Substitutions in a minibinder against a Pseudonocardiaceae SH3 domain-containing protein

The target is an SH3 domain-containing protein from Pseudonocardiaceae: MESSRIFAALGTVAAVLTWVNPPVAVAEPAGKEVPAAAACRQHAHSAKDPFNNGYPSKGSVPVRSAGPYADCRIDGYIDDSTRLHYHCYTTNDHGNTWTWVRVVGENIAGWVWDNNLKGNGSAVRC

The starting design is a 90-residue minibinder: QFLRFVFKPGQDDGVVANSPIVLTAWVEDDGTVKFLNVTLGGPMTLTEKQKKKLTKLVKKYAKAEKEKDDKKRNRKQKKVRKKMLKVLKQ

The predicted pose of the binder on its target:
């Protein structure tokens, strides 16, 4: 029975469950042993790409100003009629590309996942 | 109208790291398509066969833009983008 691995309840399982339930701790000076493990974090960006005729590819697309990650809070939604300036793109720690967009004529800006942008977002890396 | 199509590593299969493919086209009111710029790691020249195929695909993309159902429009345009990438890599 020991060799059959029936002991799925080993401390390993309990430790995994503990880590899956993230602590509500807000103090995370995650120093050197957090290789971009912080789920949400900001990336540098600037208006490098002049393309200002972009649009979301779906009727409701989340915009996240805090960082290019699905774990970052949603600041708002834009739709496929919202004209965008694509500033630049970055690759997050999961290998996905995100574009910093600004709504043309408005004070609304943030990261959008490139699959939610017509043309697949900016052509210029941040 | 002015259309730009960007194909990137991580988002599009078969695109080399740090070498996005960019296709820029102008579509006139009468449906005429002019290709303004194409890059794959650097500037590239489209063959006449590629121009012919891409002209049809850009027109399909622009036509699909008029579809009001988001899900149907996105599916049509995603298919067209995949075909564009295949032509660009020939």
């Amino acid at each position: 029975m020991e060799s059959s691995r029936i002991f799925a309840a080993l401390g390993t399982v309990a430790a995994v469950l503990t880590w899956v339930n993230p602590p509500v701790a807000v103090a995370e000076p995650a120093g050197k042993e957090v290789p971009a493990a912080a789920a949400c974090r900001q990336h540098a960006h600037s208006a490098k790409d002049p393309f200002n005729n972009g649009y979301p590819s779906k009727g409701s697309v989340p915009v996240r100003s805090a960082g290019p990650y699905a774990d970052c809070r949603i600041d708002g939604y834009i739709d496929d009629s919202t004209r965008l300036h694509y500033h630049c793109y970055t690759t997050n720690d999961h290998g996905n590309t995100w574009t910093w967009v600004r709504v043309v004529g408005e004070n609304i800006a943030g990261w959008v996942w490139d699959n939610n942008l017509k043309g697949n977002g900016s052509a210029v890396r941040c | 109208q002015f259309l730009r199509f960007v194909f990137k590593p991580g988002q599009d299969d078969g695109v080399v790291a740090n070498s996005p493919i960019v296709l820029t086209a102008w579509v006139e009111d009468d449906g005429t398509v002019k290709f303004l710029n194409v890059t794959l790691g650097g500037p590239m020249t489209l063959t006449e066969k590629q121009k012919k195929k891409l002209t049809k695909l850009v027109k399909k993309y622009a036509k699909a833009e008029k579809e009001k159902d988001d899900k149907k429009r996105n599916r049509k345009q995603k298919k067209v983008r995949k075909k564009m990438l295949k032509v660009l890599k020939q």

Every structure and binding outcome here is computed, and none is measured in an experiment.

Would K68E disrupt binding to the target?

Result: No, predicted binding looks undisturbed. The binder's Lys68 sits in a loop with no lasting target contact. Glutamate complements the charge of the target's Lys58 but only grazes it, apparently too lightly to matter. The starting design remains the baseline.

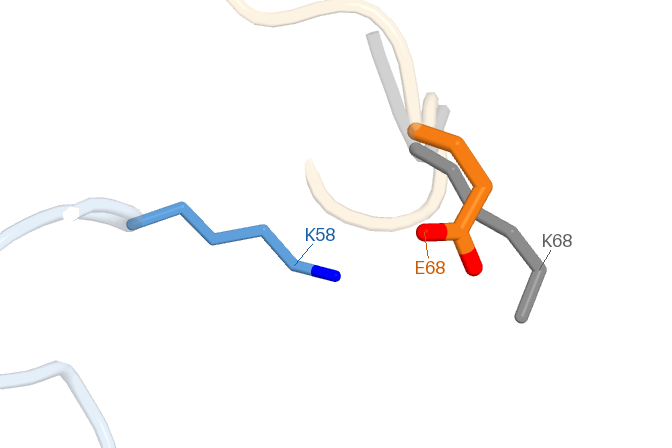
K68E near the target's Lys58, with the old side chain gray, the new one orange and target residues blue. Only one of the repeated predictions is pictured each time, with dashes for its possible hydrogen bonds; a bond that most other predictions lack is treated as absent in the text.

Do V6L and K8H together make a better or a worse binder?

Result: A far worse predicted binder, so neither is kept. Val6, on the binder's first strand, hydrogen-bonds backbone to backbone with the target's Gly119 and rests against Ser122 and Ala123. Lys8, in the following loop, forms a salt bridge with the target's Asp114, hydrogen-bonds to the backbone of Asn120 and Ser122, and lies against Tyr89 and Thr97. The variant cannot be placed reliably on the target. Leucine may crowd the backbone pairing, and histidine lacks lysine's reach and dependable charge.

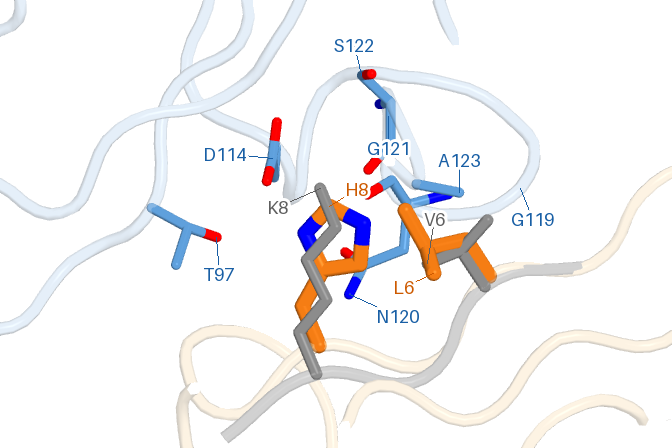
V6L and K8H beside the target's Asp114, Gly119, Ser122 and Ala123.

Does combining K8N with Q11H reduce binding?

Result: Yes, predicted binding drops sharply, and the baseline stands. The binder's loop residue Gln11 lies against the target's Thr97, hydrogen-bonding to its side chain and backbone. The variant has no dependable bound structure. A rigid histidine may not reproduce those bonds, while neutral asparagine cannot replace Lys8's salt bridge. Either could be responsible.

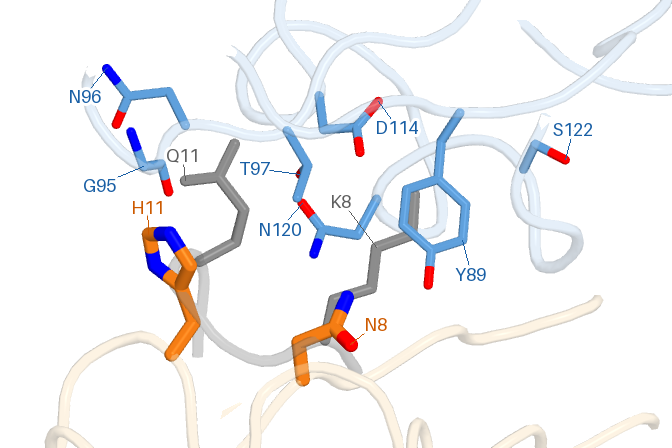
K8N and Q11H near the target's Tyr89, Thr97 and Asp114.

How does predicted affinity change with G41N?

Result: It holds steady, and the substitution is not adopted. Neither glycine nor asparagine in this binder loop keeps contact with the target. Elsewhere, the binder's Phe2 comes away from the target's Phe51, which suggests that this aromatic contact is dispensable.

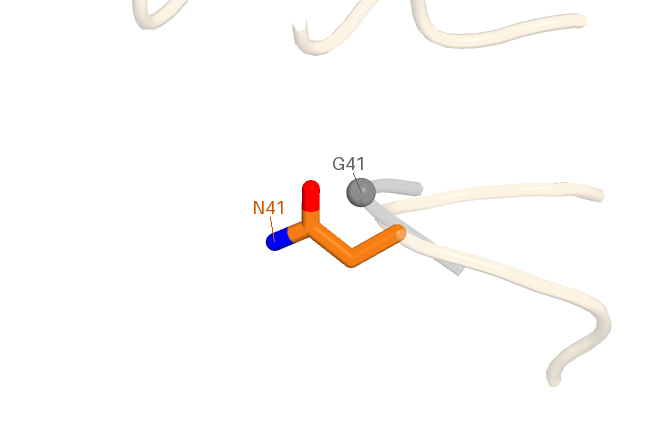
G41N, with no target residue close enough to show.

Is the interaction likely to be reinforced by K8M with E65Y?

Result: No, it is predicted to be badly undermined, and both are dropped. Glu65, on the binder's first helix, forms a salt bridge with the target's Lys118, as the binder's Lys8 does with Asp114. Methionine and tyrosine remove both charges, and no convincing complex emerges. Methionine mimics lysine's long chain but not its hydrogen-bonding tip, a plausible cost, though the tyrosine may also contribute.

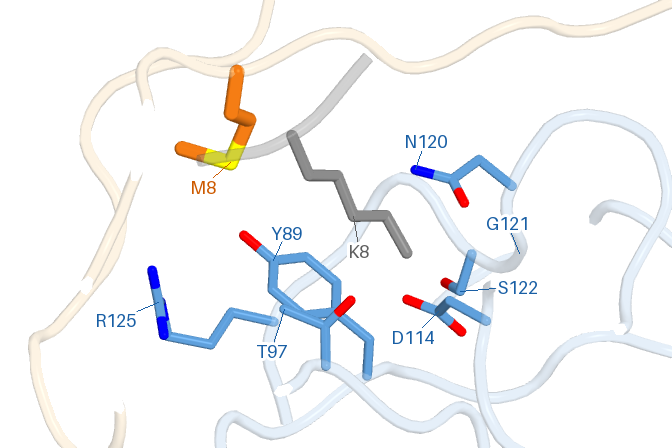
K8M among the target's Tyr89, Thr97, Asp114 and Asn120.

Do V6L and V22I leave binding unchanged?

Result: No, predicted binding goes down steeply, so the baseline stays. Val22, on the binder's second strand, only brushes the target's Ala123, whereas Val6 sits directly against the loop from Gly119 to Ala123. Each substitution adds just one carbon, yet the binding position becomes uncertain. A tight fit at position 6 is a reasonable guess, but V22I is not cleared.

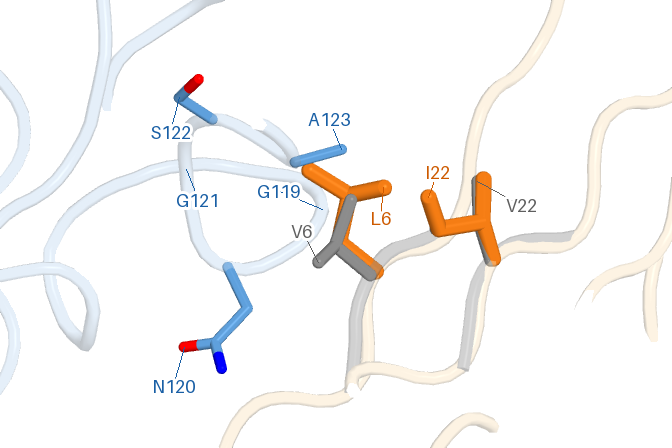
V6L and V22I beside the target's loop from Gly119 to Ala123.

Would R4Y with V6I disrupt binding?

Result: Yes, predicted binding is severely disrupted, and neither is retained. Arg4, on the binder's first strand, makes a salt bridge with the target's Asp49 and lies against Phe51. Tyrosine might suit that ring but gives up the charge. Isoleucine keeps valine's strand-friendly branching but adds bulk. With no trustworthy complex, the two effects cannot be separated.

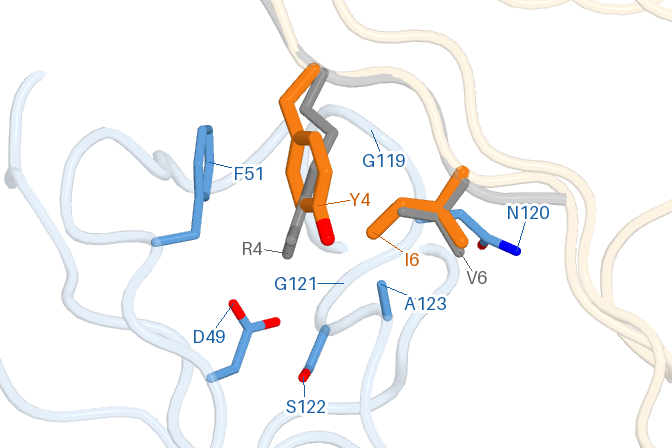
R4Y and V6I near the target's Asp49, Phe51, Gly119 and Ala123.

Is the binder better or worse with V6L and K8N?

Result: Far worse in the prediction, and the baseline is unchanged. The binder's fit against the target's Ser122 and Ala123 and its salt bridge to Asp114 give way to an unsettled placement. Asparagine can donate hydrogen bonds, but is probably too short to reach lysine's partners, and leucine again enlarges position 6.

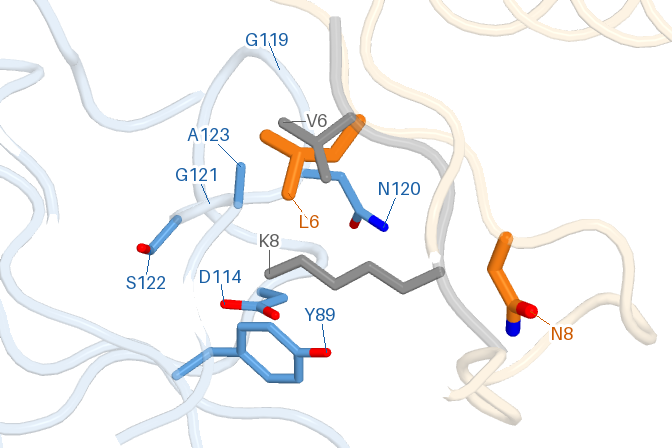
V6L and K8N near the target's Tyr89, Asp114, Gly119 and Ser122.

Does K68E together with Q77K reduce binding?

Result: No, it increases predicted binding, and this design becomes the baseline. Gln77, on the binder's second helix, has no lasting target contact, but the longer lysine hydrogen-bonds to the backbone of the target's Asn115. Its ammonium group is a natural partner for a backbone carbonyl. Position 68 has no steady contact before or after, and K68E alone made little difference, so Q77K probably supplies the gain.

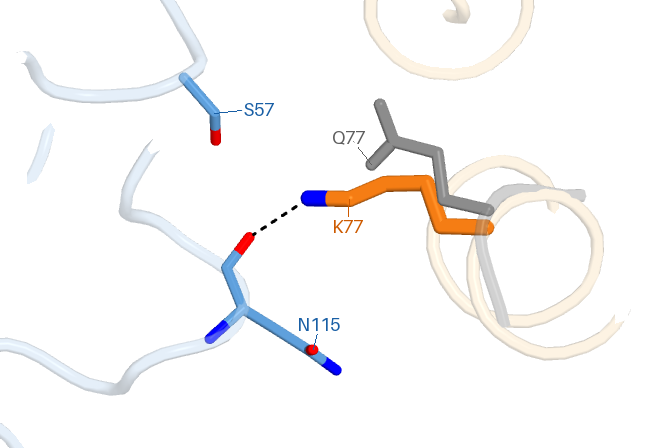
Q77K beside the target's Ser57 and Asn115.

What happens to predicted affinity with P20K and R81Q?

Result: It falls a long way, and both are discarded. The binder's Pro20, in a loop, skims the target's Ala123, while Arg81 on the second helix leans on Asn120. The variant finds no reliable position. Losing proline may loosen the loop, and glutamine is shorter than arginine and uncharged, but such modest contacts do not fully explain the drop.

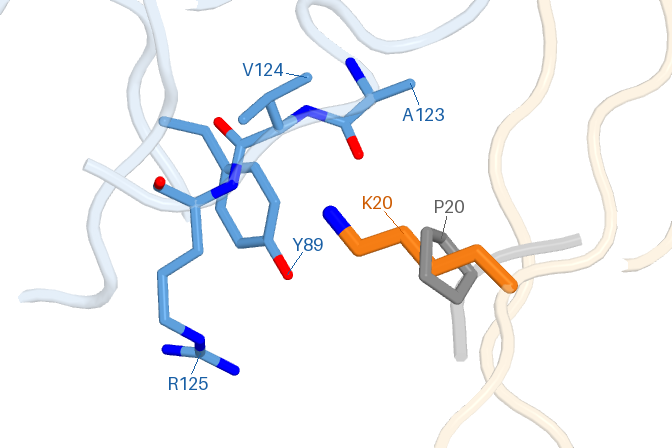
P20K near the target's Tyr89, Ala123, Val124 and Arg125.

Are V6Y and K8N likely to reinforce the interaction?

Result: No, they are predicted to weaken it greatly, and the baseline holds. In that baseline the binder's Val6 hydrogen-bonds through its backbone to the target's Asn120 as well as Gly119, and Lys8 still pairs with Asp114. The variant yields no credible complex. A large ring may not fit where the backbones run so close, and asparagine again removes the charge.

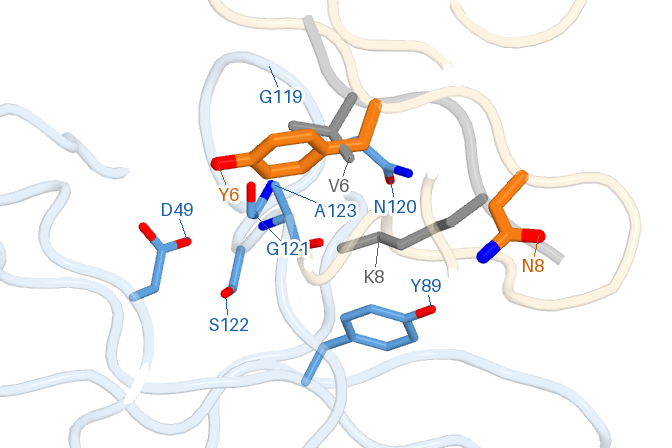
V6Y and K8N near the target's Tyr89 and its loop from Gly119 to Ala123.

Does R73K leave binding unchanged?

Result: No, predicted binding goes down heavily, so arginine stays. Arg73, on the binder's second helix, sits near the target's Lys58, positive against positive. Lysine keeps that charge, yet the variant cannot be positioned with confidence. The contacts do not explain this loss.

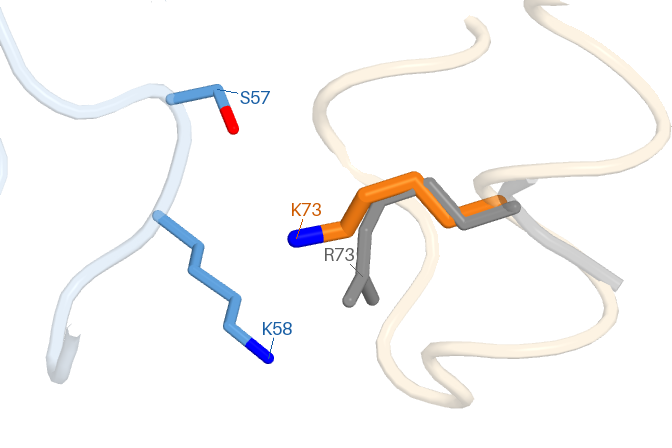
R73K near the target's Ser57 and Lys58.

Would K71E with N74A disrupt binding?

Result: No, the pair enhances predicted binding and joins the baseline. Both lie on the binder's second helix, where position 71 has no steady target contact before or after. Asn74 only grazes the target's Trp113 and Asn115, whereas alanine settles against both. The binder's Asp70 also comes to rest on Trp113, its Glu65 meets Ser57, and its Gln11 hydrogen-bonds to Asn120, while Phe2 leaves Phe51. A small, helix-favoring methyl group may let the helix sit closer, though neither substitution is tried alone.

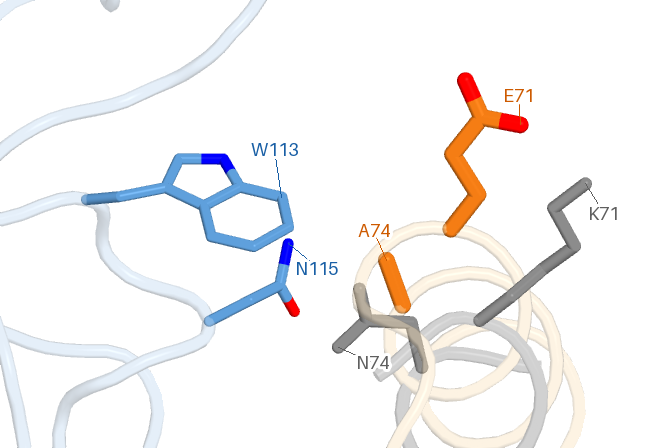
K71E and N74A, shown with the target's Trp113 and Asn115.

On this baseline, does R73K make a better or a worse binder?

Result: A much worse predicted binder, and arginine is retained. The binder's Arg73 now lies against the target's Lys58, despite their like charges, and hydrogen-bonds to Asn116. Lysine holds no steady contact. The binder also loses Asp70's salt bridge to Lys58, Glu65's contact with Ser57 and Gln11's bond to Asn120. Both R73K designs suggest that arginine's broad, flat guanidinium group offers something that charge alone does not.

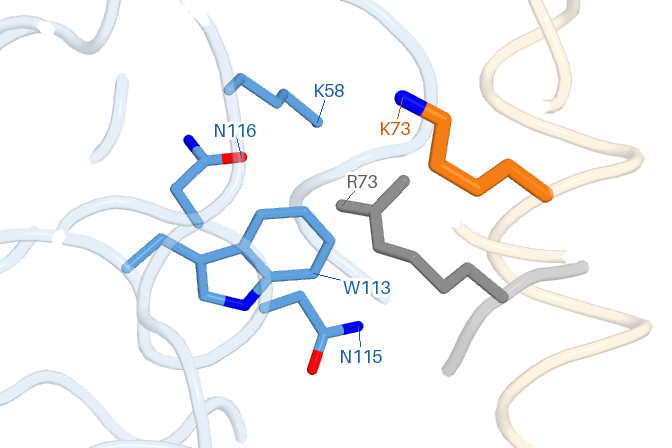
R73K among the target's Lys58, Trp113, Asn115 and Asn116.

Does E65S reduce binding?

Result: No, predicted binding holds, and the baseline keeps glutamate. The binder's Glu65 touches and hydrogen-bonds to the target's Ser57, which the shorter serine hardly reaches. The binder's Asp70 loses its salt bridge to Lys58 and its Ala74 leaves Asn115, while Phe2 regains Phe51. Glutamate therefore seems inessential here, which casts more suspicion on K8M in the earlier pairing with E65Y, although tyrosine is far bulkier than serine.

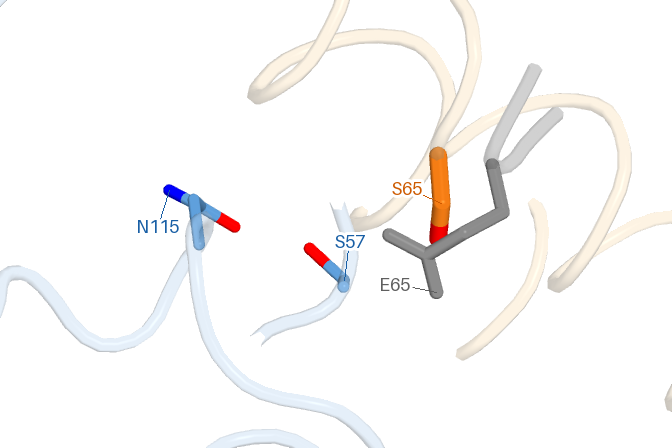
E65S near the target's Ser57 and Asn115.

How does predicted affinity respond to F5I?

Result: It rises, and Ile5 enters the baseline. On the binder's first strand, phenylalanine and isoleucine alike make only glancing contact with the target's Gly119, so direct contacts do not account for the gain. Farther away, the binder's Arg73 now rests on the target's Ser57. Isoleucine favors strands and may improve the binder's own packing, an indirect effect that remains conjecture.

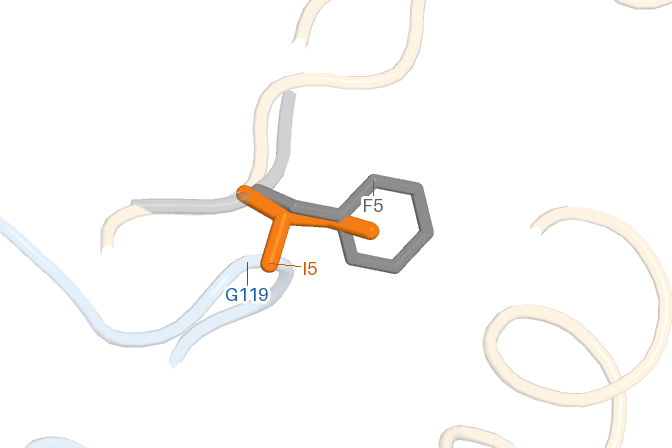
F5I beside the target's Gly119.

Is the interaction likely to be reinforced by Q1M?

Result: No, the prediction leaves it about as it is, and the baseline keeps Gln1. At the start of the binder's first strand, neither polar glutamine nor nonpolar methionine stays in touch with the target.

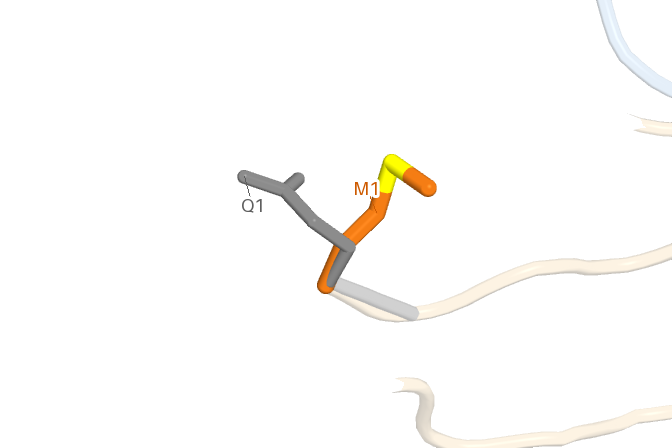
Q1M, with no target residue near enough to draw.

The best design carries F5I, K68E, K71E, N74A and Q77K, and is predicted to bind far better than the start, with a confidently modelled interface: QFLRIVFKPGQDDGVVANSPIVLTAWVEDDGTVKFLNVTLGGPMTLTEKQKKKLTKLVKKYAKAEKEEDDEKRARKKKKVRKKMLKVLKQ

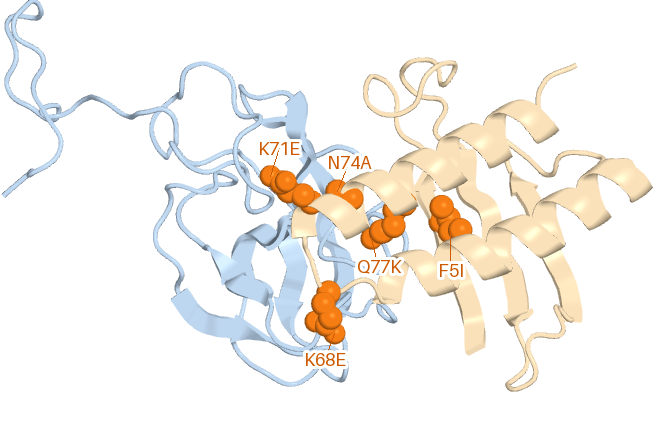
The final complex, with the target pale blue, the binder pale orange and the substituted side chains as orange spheres.

What, then, does this target want from a binder? The predictions favor a strand running closely along the target's loop from Gly119 to Ala123, with a compact valine at binder position 6. They favor a long, positive lysine at 8 to reach the target's Asp114 and the backbone of Asn120 and Ser122. Every design that enlarges Val6 or replaces Lys8 fares far worse, although each carries a second substitution. The binder's Arg4 against Phe51 and Gln11 hydrogen-bonding to Thr97 flank this patch, and isoleucine is preferred to phenylalanine at 5.

On the binder's second helix, the predictions favor arginine at 73, hydrogen-bonding to the target's Asn115 and Asn116, and lysine at 77, reaching the backbone of Asn115 and Leu117. A small alanine at 74 appears to suit Trp113, as does Asp70, which also pairs with the target's Lys58. From the first helix, Tyr61 and Glu65 meet the target's Gly119, though 65 tolerates serine. Binder positions 1, 41 and 68 are indifferent to the single substitutions tried. The predictions argue against extra bulk at 6, loss of charge or reach at 8, replacing Pro20 and Arg81 together, and treating lysine as a stand-in for Arg73.